Biochemist: The target is a response regulator transcription factor from Actinomycetes: MIRLLVADDQRLAREGLRQLLSHEPDIAFLGAARDGAELVEMAGRLRPDVVLTDIRMPGIDGITAIRRLMAGPHCPPVIALTTFDTDAYLFGALEAGAVGFLLKDGDPDLYPAAVRAAHKGHGLIDPQVTRRLVHRYATPGPHAAAPKAPTRPTAAPDAAPAAVPELTARETQVLRLLALGRSNTEIADDLGIAAGTAKIHVSRILTKIGVRTRVQAAIYAYRTGLVEEDEQP

The starting design is an 85-residue minibinder: SDRSTPEFKEAIRRARELRDRAKRLIREMLPEDPYLFPMKIALHNVKKALRYPAPAAIMQKRVREFDQLIRDYVAESEKWLRRQQ

Co-folded model of the target and the binder:
Amino acid sequence: MIRLLVADDQRLAREGLRQLLSHEPDIAFLGAARDGAELVEMAGRLRPDVVLTDIRMPGIDGITAIRRLMAGPHCPPVIALTTFDTDAYLFGALEAGAVGFLLKDGDPDLYPAAVRAAHKGHGLIDPQVTRRLVHRYATPGPHAAAPKAPTRPTAAPDAAPAAVPELTARETQVLRLLALGRSNTEIADDLGIAAGTAKIHVSRILTKIGVRTRVQAAIYAYRTGLVEEDEQP
Amino acid sequence: SDRSTPEFKEAIRRARELRDRAKRLIREMLPEDPYLFPMKIALHNVKKALRYPAPAAIMQKRVREFDQLIRDYVAESEKWLRRQQ
């Protein structure tokens, strides 16, 4: 049973999400928070396996709530639910540590899939969100690191100086497969290793490149030229 | 069988009517309507119930719940529209 907590400031959206997700046989719907502060409180009390949150909420918004969850003792994977309004919310949620991204205008079948993926240590991103992420990183902005907005403590700008630790050939291969959307099991199959070994490689890579999530690692791979946009199948 | 009962067949007919009504409502709602997202979820849930139907008694209950949710969303959408005008 995947223990799920959701957040959305609209009562009828919370009711709709309950209807969508509570009838899944492997998902236990723990409740629905009305804002970011309630989400953080409920997550501490209920200790969910996965959080699905709207990032545009009054008061403490979803981005701030994600940061607080990641700073706390229980760091559940968080899926951001968003609209196409601005790239700032998308990048803000990513920098805060969201592992998956869904669109309110997207296919609701993606919602249970994203919850299951997050529970397994993966990230599911709506393809429309993926296209925007690729476009942003394929079109370099001036001073891409100019905002001193705090990232996760483990995402270290100093850990990404020109002298970033060199990845081994195996680690580079794992990072490429990860950036192409392979699961740990698929990476293991491709490399002829155990799934547990692939998980260890992924964890080591995240630490080495100074990121906390698979999505952040995938972005790192695109930003550093290890994977190009057109290499995806 | 349960799927041949008049109760099951009526529940399926009502679910199809709700599906078609929700589709029409979504096409007419403004993109910024805060109840568009809940309405899209309701449509999805009705479609899923039609694709994987439950036994008649459960199906009837689901259809009543969908009907009530859709009516609530319409009412709240109409209130929201009046405040925009």
């Amino acid at each position: 049973m995947i223990r799920l907590l959701v957040a959305d400031d609209q009562r009828l959206a919370r009711e709709g999400l309950r209807q969508l997700l509570s009838h899944e046989p492997d998902i236990a719907f723990l409740g629905a928070a009305r804002d970011g502060a309630e989400l953080v409180e409920m997550a501490g009390r209920l200790r969910p396996d996965v959080v699905l949150t709207d990032i545009r909420m009054p008061g403490i918004d979803g981005i701030t709530a994600i940061r607080r969850l990641m700073a706390g003792p229980h760091c559940p994977p968080v899926i951001a639910l968003t609209t196409f309004d601005t790239d700032a919310y998308l990048f803000g949620a990513l920098e805060a540590g969201a592992v998956g991204f869904l669109l309110k205008d997207g296919d609701p079948d993606l919602y249970p899939a994203a919850v299951r993926a997050a529970h397994k240590g993966h990230g599911l991103i709506d393809p429309q969100v993926t296209r925007r992420l690729v476009h942003r990183y394929a079109t370099p902005g001036p001073h891409a690191a100019a905002p001193k907005a705090p990232t996760r403590p483990t995402a270290a700008p100093d850990a990404a100086p020109a002298a970033v630790p060199e990845l081994t050939a195996r680690e580079t291969q794992v990072l490429r497969l990860l950036a192409l959307g392979r699961s740990n099991t698929e990476i293991a199959d491709d490399l002829g290793i155990a799934a547990g070994t692939a998980k260890i490689h992924v964890s080591r890579i995240l630490t080495k490149i100074g990121v906390r999530t698979r999505v952040q690692a995938a972005i790192y791979a695109y930003r550093t030229g290890l994977v190009e946009e057109d290499e995806q199948p | 069988s349960d799927r041949s009962t008049p109760e099951f067949k009526e529940a399926i007919r009502r679910a199809r009517e709700l599906r078609d009504r929700a589709k029409r409502l979504i096409r007419e709602m403004l993109p910024e309507d805060p109840y568009l997202f809940p309405m899209k979820i309701a449509l999805h849930n009705v479609k899923k119930a039609l694709r994987y139907p439950a036994p008649a008694a459960i199906m009837q209950k689901r259809v009543r719940e969908f009907d009530q949710l859709i009516r609530d969303y319409v009412a709240e959408s109409e209130k929201w529209l009046r405040r925009q005008q």

Where do they meet?

Structural biologist: Binder helices 2 and 3 lie against a mostly helical site. The target offers a nonpolar patch of Leu12, Ala13, Gly16, Leu17, Leu20 and Pro108, among polar residues including Arg18, Gln19, Glu24, Lys104 and Asp109. All structures and outcomes here are computed, not measured.

Biochemist: The first trial changes binder histidine 44 to isoleucine and glutamate 76 to leucine. What happens?

Structural biologist: Predicted binding is greatly reduced. His44 originally touches target Leu20 and Pro108 and hydrogen-bonds to Asp109, while Glu76 meets target Leu12. The variant has no reliable placement, and neither substitution can be blamed alone.

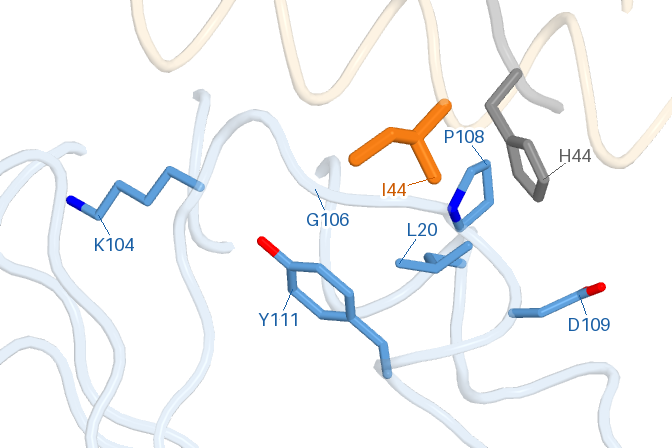
Histidine 44 to isoleucine near target Leu20, Pro108 and Asp109, with the old side chain gray, the new orange and target residues blue. Each close-up shows one of several predicted models, with close polar atoms joined by dashes; only those that persist from model to model count as bonds in the text.

Biochemist: What about lysine 48 to tyrosine?

Structural biologist: It underperforms badly in silico. Lys48, on helix 2, forms a salt bridge with target Glu24, which neutral tyrosine cannot replace. That may be why the binder's position becomes uncertain.

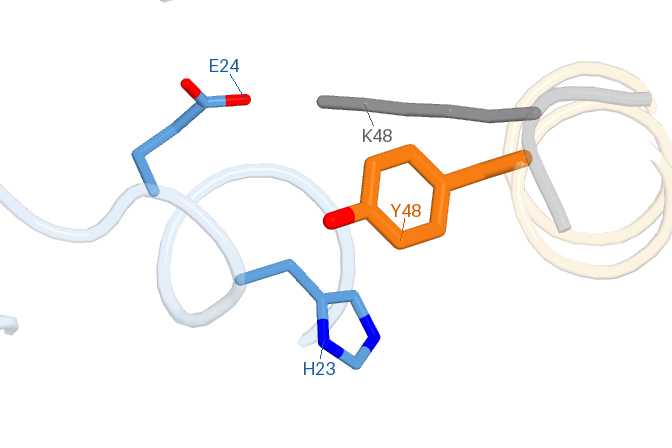
Lysine 48 to tyrosine beside target His23 and Glu24.

Biochemist: And isoleucine 41 to glutamine with glutamate 76 to phenylalanine?

Structural biologist: Far inferior by the score, with no dependable bound arrangement. Ile41 normally covers target Gly16, Leu17 and Leu20, where a polar amide may fit poorly, though the new ring replacing Glu76 beside target Leu12 could also matter.

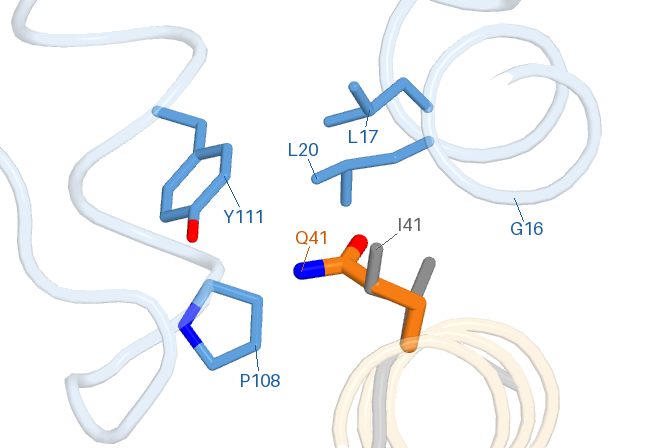
Isoleucine 41 to glutamine, overlaid on the earlier pose, near target Gly16, Leu17 and Leu20.

Biochemist: How does proline 38 to leucine fare?

Structural biologist: Predicted binding is improved, and this becomes the baseline. Proline touches target Leu12; leucine also reaches Ala13 and probably suits helix 2 better. Elsewhere, binder Asp72 gains contact with target Leu12 as binder Tyr35 loses it.

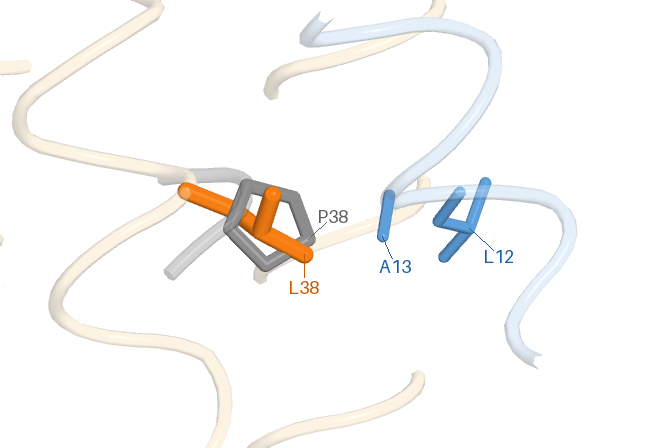
Proline 38 to leucine beside target Leu12 and Ala13.

Biochemist: Phenylalanine 37 to glutamate, with aspartate 72 to asparagine?

Structural biologist: The pair heavily underperforms in silico and cannot be placed reliably. In the baseline, Phe37 rests against target Lys104 and Asp105, and Asp72 against target Leu12. Glutamate might repel that Asp105, but the two effects are not separated.

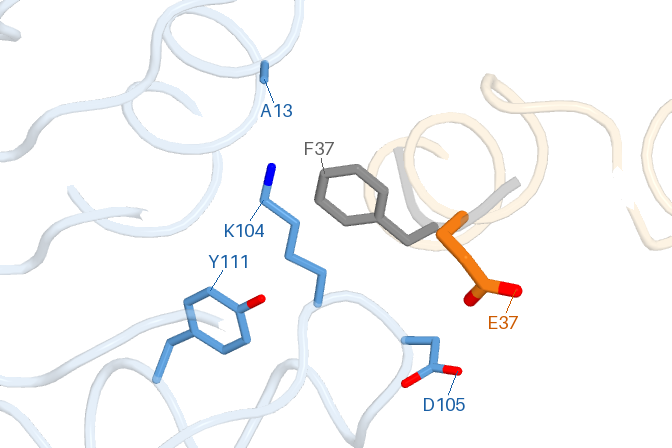
Phenylalanine 37 to glutamate near target Lys104 and Asp105.

Biochemist: And phenylalanine 37 to arginine?

Structural biologist: Predicted binding is greatly improved, giving a new baseline. Arginine keeps the contacts with target Lys104 and Asp105. It may benefit from the aspartate's negative charge, but it also approaches the positive lysine, so the explanation is incomplete. Binder Asn45 now meets target Leu20, and binder Glu65 gains a backbone hydrogen bond with target Gln19.

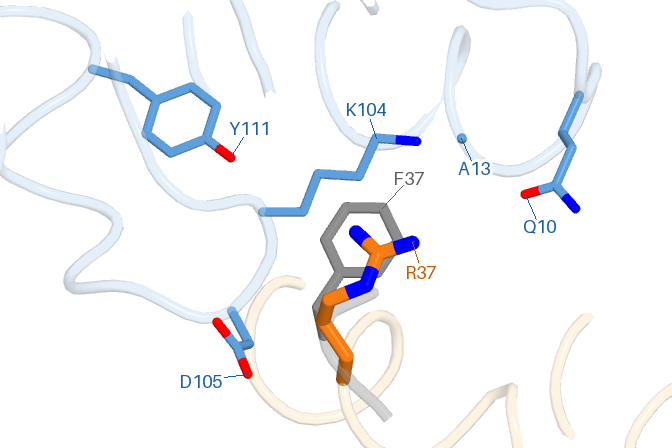
Phenylalanine 37 to arginine near target Gln10, Lys104 and Asp105.

Biochemist: On helix 3, what does leucine 69 to glycine do?

Structural biologist: It is far inferior by the score. Leu69 spans target Leu12, Glu15 and Gln19, whereas glycine makes no lasting contact. Lost packing and a more flexible helix are plausible causes.

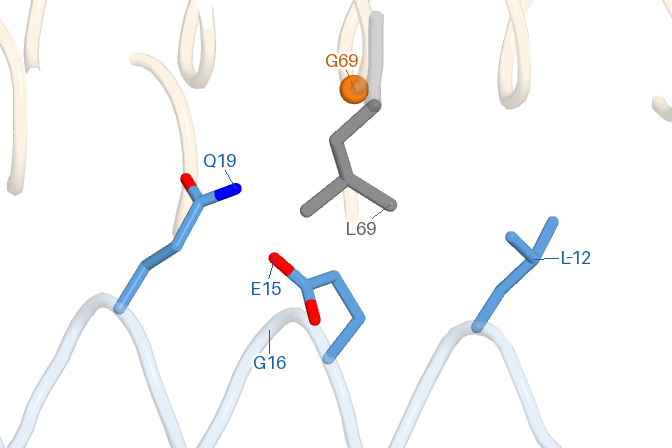
Leucine 69 to glycine opposite target Leu12, Glu15 and Gln19.

Biochemist: And leucine 69 to phenylalanine?

Structural biologist: Predicted binding is sharply reduced. The ring retains only target Gln19, and binder His44 loses its hydrogen bond to target Asp109, although binder Arg37 gains bonds to the target backbone. Together with glycine, this suggests that leucine's size and shape matter.

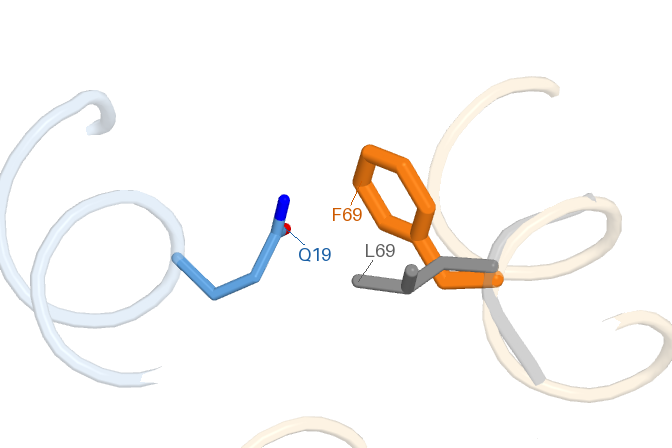
Leucine 69 to phenylalanine beside target Gln19, with the old binder overlaid on the new pose.

Biochemist: What comes of glutamate 65 to isoleucine?

Structural biologist: It underperforms in silico by a wide margin. Isoleucine touches target Gln19 but gives up the backbone hydrogen bond there and a salt bridge to target Arg18. These apparently outweigh glutamate's unfavorable closeness to target Glu15.

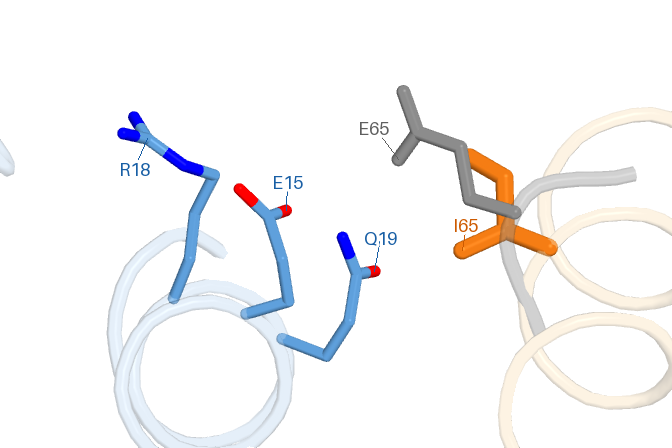
Glutamate 65 to isoleucine near target Glu15, Arg18 and Gln19.

Biochemist: Glutamate 65 to lysine, together with phenylalanine 66 to aspartate?

Structural biologist: Predicted binding is much reduced. The bridge to target Arg18 disappears again. Asp66 hydrogen-bonds to target Gln19 but lacks phenylalanine's contact with target His23. Either loss could contribute.

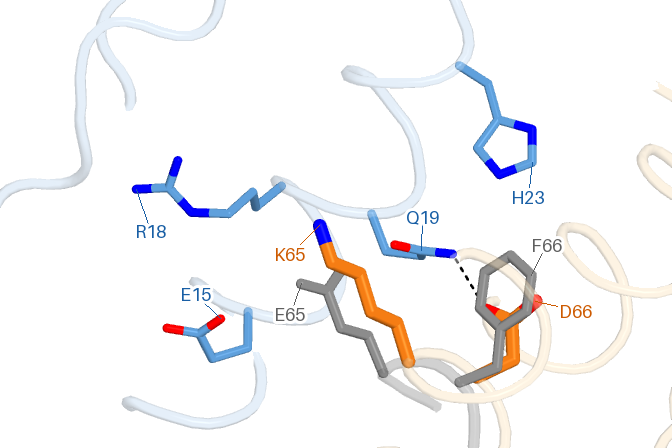
Glutamate 65 to lysine and phenylalanine 66 to aspartate near target Arg18, Gln19 and His23.

Biochemist: Isoleucine 41 to leucine, together with tyrosine 73 to valine?

Structural biologist: This outperforms the baseline in silico, and both substitutions carry forward. Ile41 by now only grazes the target, whereas Leu41 settles against target Gly16, Leu20 and Pro108. Val73 loses tyrosine's hydrogen bond to the backbone of target Leu12 and scarcely reaches it. Binder Arg37 gains a hydrogen bond to target Gln10. Better packing at 41 is plausible, but this trial does not isolate it.

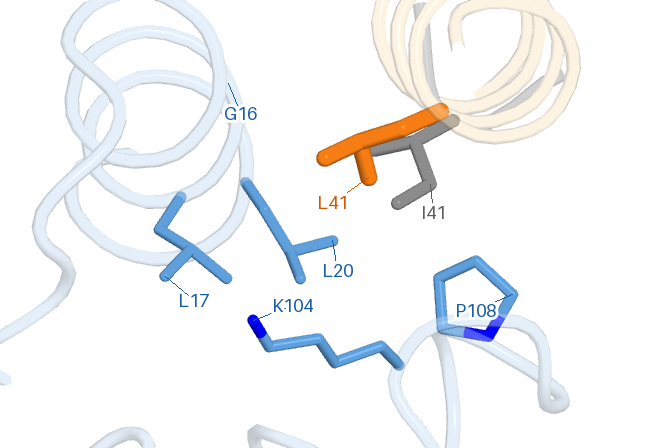
Isoleucine 41 to leucine near target Gly16, Leu20 and Pro108.

Biochemist: What about asparagine 45 to isoleucine?

Structural biologist: Predicted binding is essentially unchanged, so Asn45 stays. Both residues touch target Gln19 and Leu20. Isoleucine trades a hydrogen bond to the backbone of target Gly16 for packing there, perhaps an even exchange.

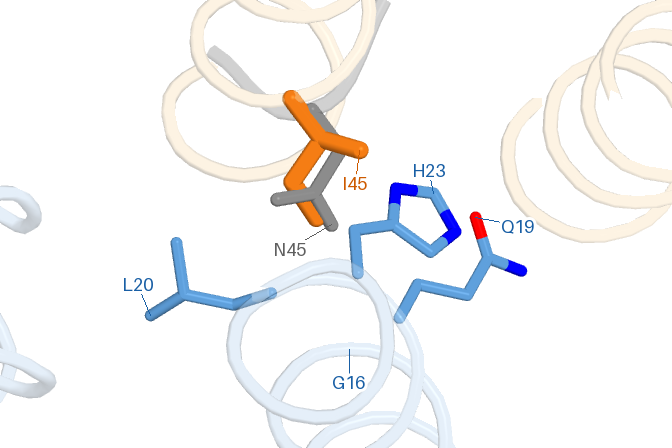
Asparagine 45 to isoleucine beside target Gly16, Gln19 and Leu20.

Biochemist: And leucine 41 to tryptophan with arginine 62 to methionine?

Structural biologist: That is far inferior by the score, with no trustworthy placement. Tryptophan may crowd the patch around target Gly16, while methionine cannot reproduce Arg62's hydrogen bond to target His23. Either could be responsible.

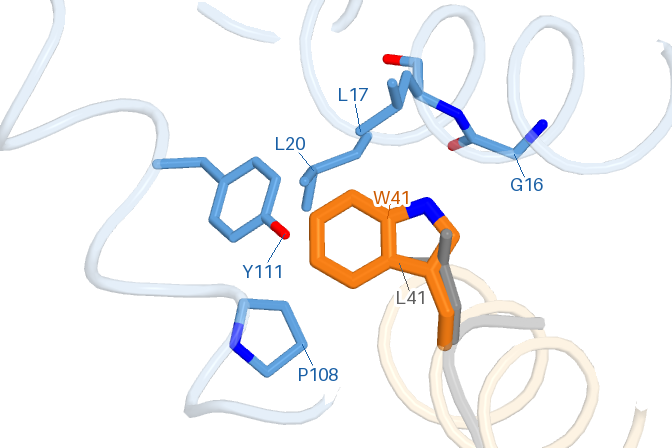
Leucine 41 to tryptophan, overlaid on the earlier pose, near target Gly16, Leu20 and Pro108.

Biochemist: How do arginine 62 to tyrosine and aspartate 72 to glutamate fare?

Structural biologist: They roughly tie with the baseline in silico and are not kept. Tyr62 still touches target His23, without the hydrogen bond. Glu72 preserves aspartate's salt bridge to target Arg11 and contact with Leu12, which may explain the tolerance.

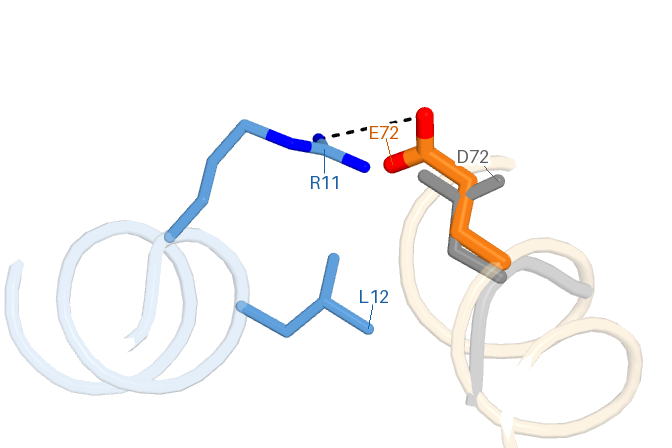
Aspartate 72 to glutamate beside target Arg11 and Leu12.

Biochemist: Glutamate 76 to methionine?

Structural biologist: Predicted binding is about the same, and Glu76 stays. Either side chain lies against target Leu12, so this contact seems not to need a charge.

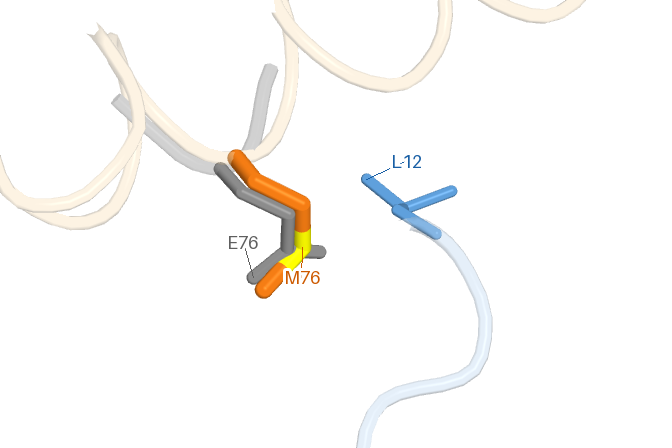
Glutamate 76 to methionine beside target Leu12.

Biochemist: What happens with leucine 38 to phenylalanine and leucine 41 to tyrosine?

Structural biologist: The variant strongly underperforms in silico. Phe38 keeps target Leu12 and Ala13. Tyr41 hydrogen-bonds to target Tyr111 and the Lys104 backbone, but leaves Leu20 and Pro108. Binder Leu69 and Asp72 also lose target Leu12, so the added bulk of one or both rings may disturb the fit.

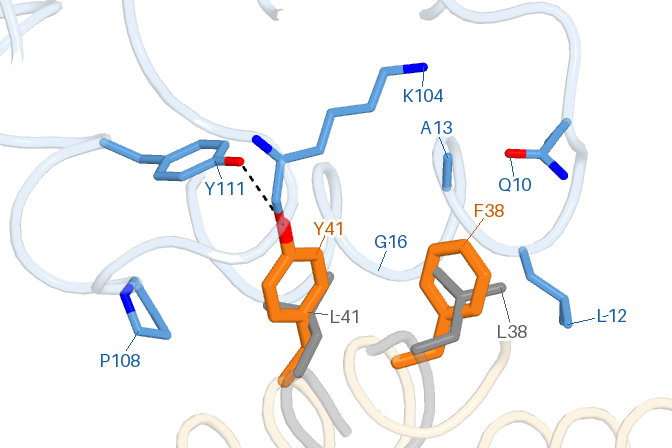
Leucine 41 to tyrosine and leucine 38 to phenylalanine near target Leu12, Gly16, Lys104 and Tyr111.

Biochemist: And binder leucine 18 to glutamine?

Structural biologist: Predicted binding is effectively unchanged, and the baseline stands. Neither side chain at this helix 1 position holds a contact with the target, which probably explains why.

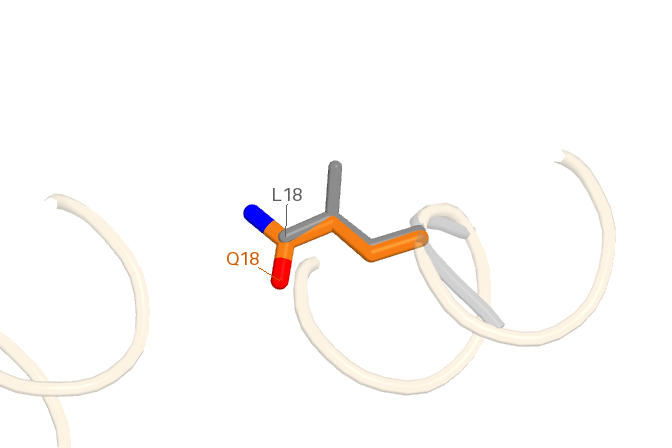
Leucine 18 to glutamine, with no target residue close enough to draw.

Biochemist: Which design is best overall?

Structural biologist: The one combining phenylalanine 37 to arginine, proline 38 to leucine, isoleucine 41 to leucine and tyrosine 73 to valine. It is far superior to the start by the score, with a confidently predicted interface.

Its sequence is: SDRSTPEFKEAIRRARELRDRAKRLIREMLPEDPYLRLMKLALHNVKKALRYPAPAAIMQKRVREFDQLIRDVVAESEKWLRRQQ

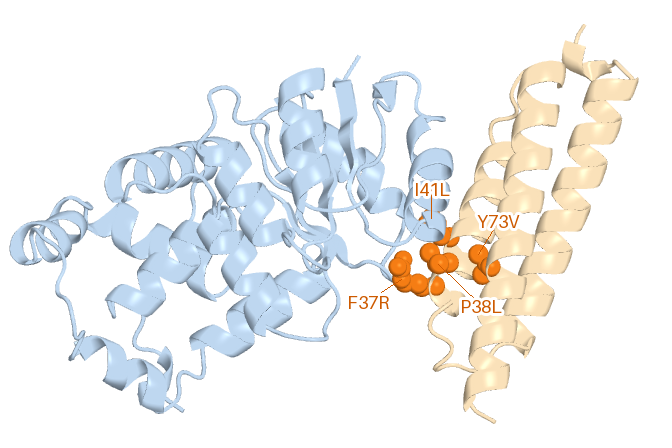
The final complex, with the target pale blue, the binder pale orange and side chains that differ from the start as orange spheres.

Biochemist: So what does this target want from a binder?

Structural biologist: The predictions favor medium-sized nonpolar side chains, here leucines at binder positions 38, 41 and 69, over the target surface from Leu12 to Leu20. Around them they favor Arg37 near target Gln10 and Asp105, Lys48 paired with target Glu24, and Glu65 paired with target Arg18. Binder His44, Phe66 and Asp72 meet target Asp109, His23 and Arg11 respectively, though none is varied alone. Binder positions 45, 62 and 76 show some latitude.

The predictions disfavor removing the charges at binder positions 48 and 65, or placing glycine or phenylalanine at 69. Glutamate at 37 and glutamine or large aromatics at 41 also look unfavorable, although that evidence comes only from paired substitutions.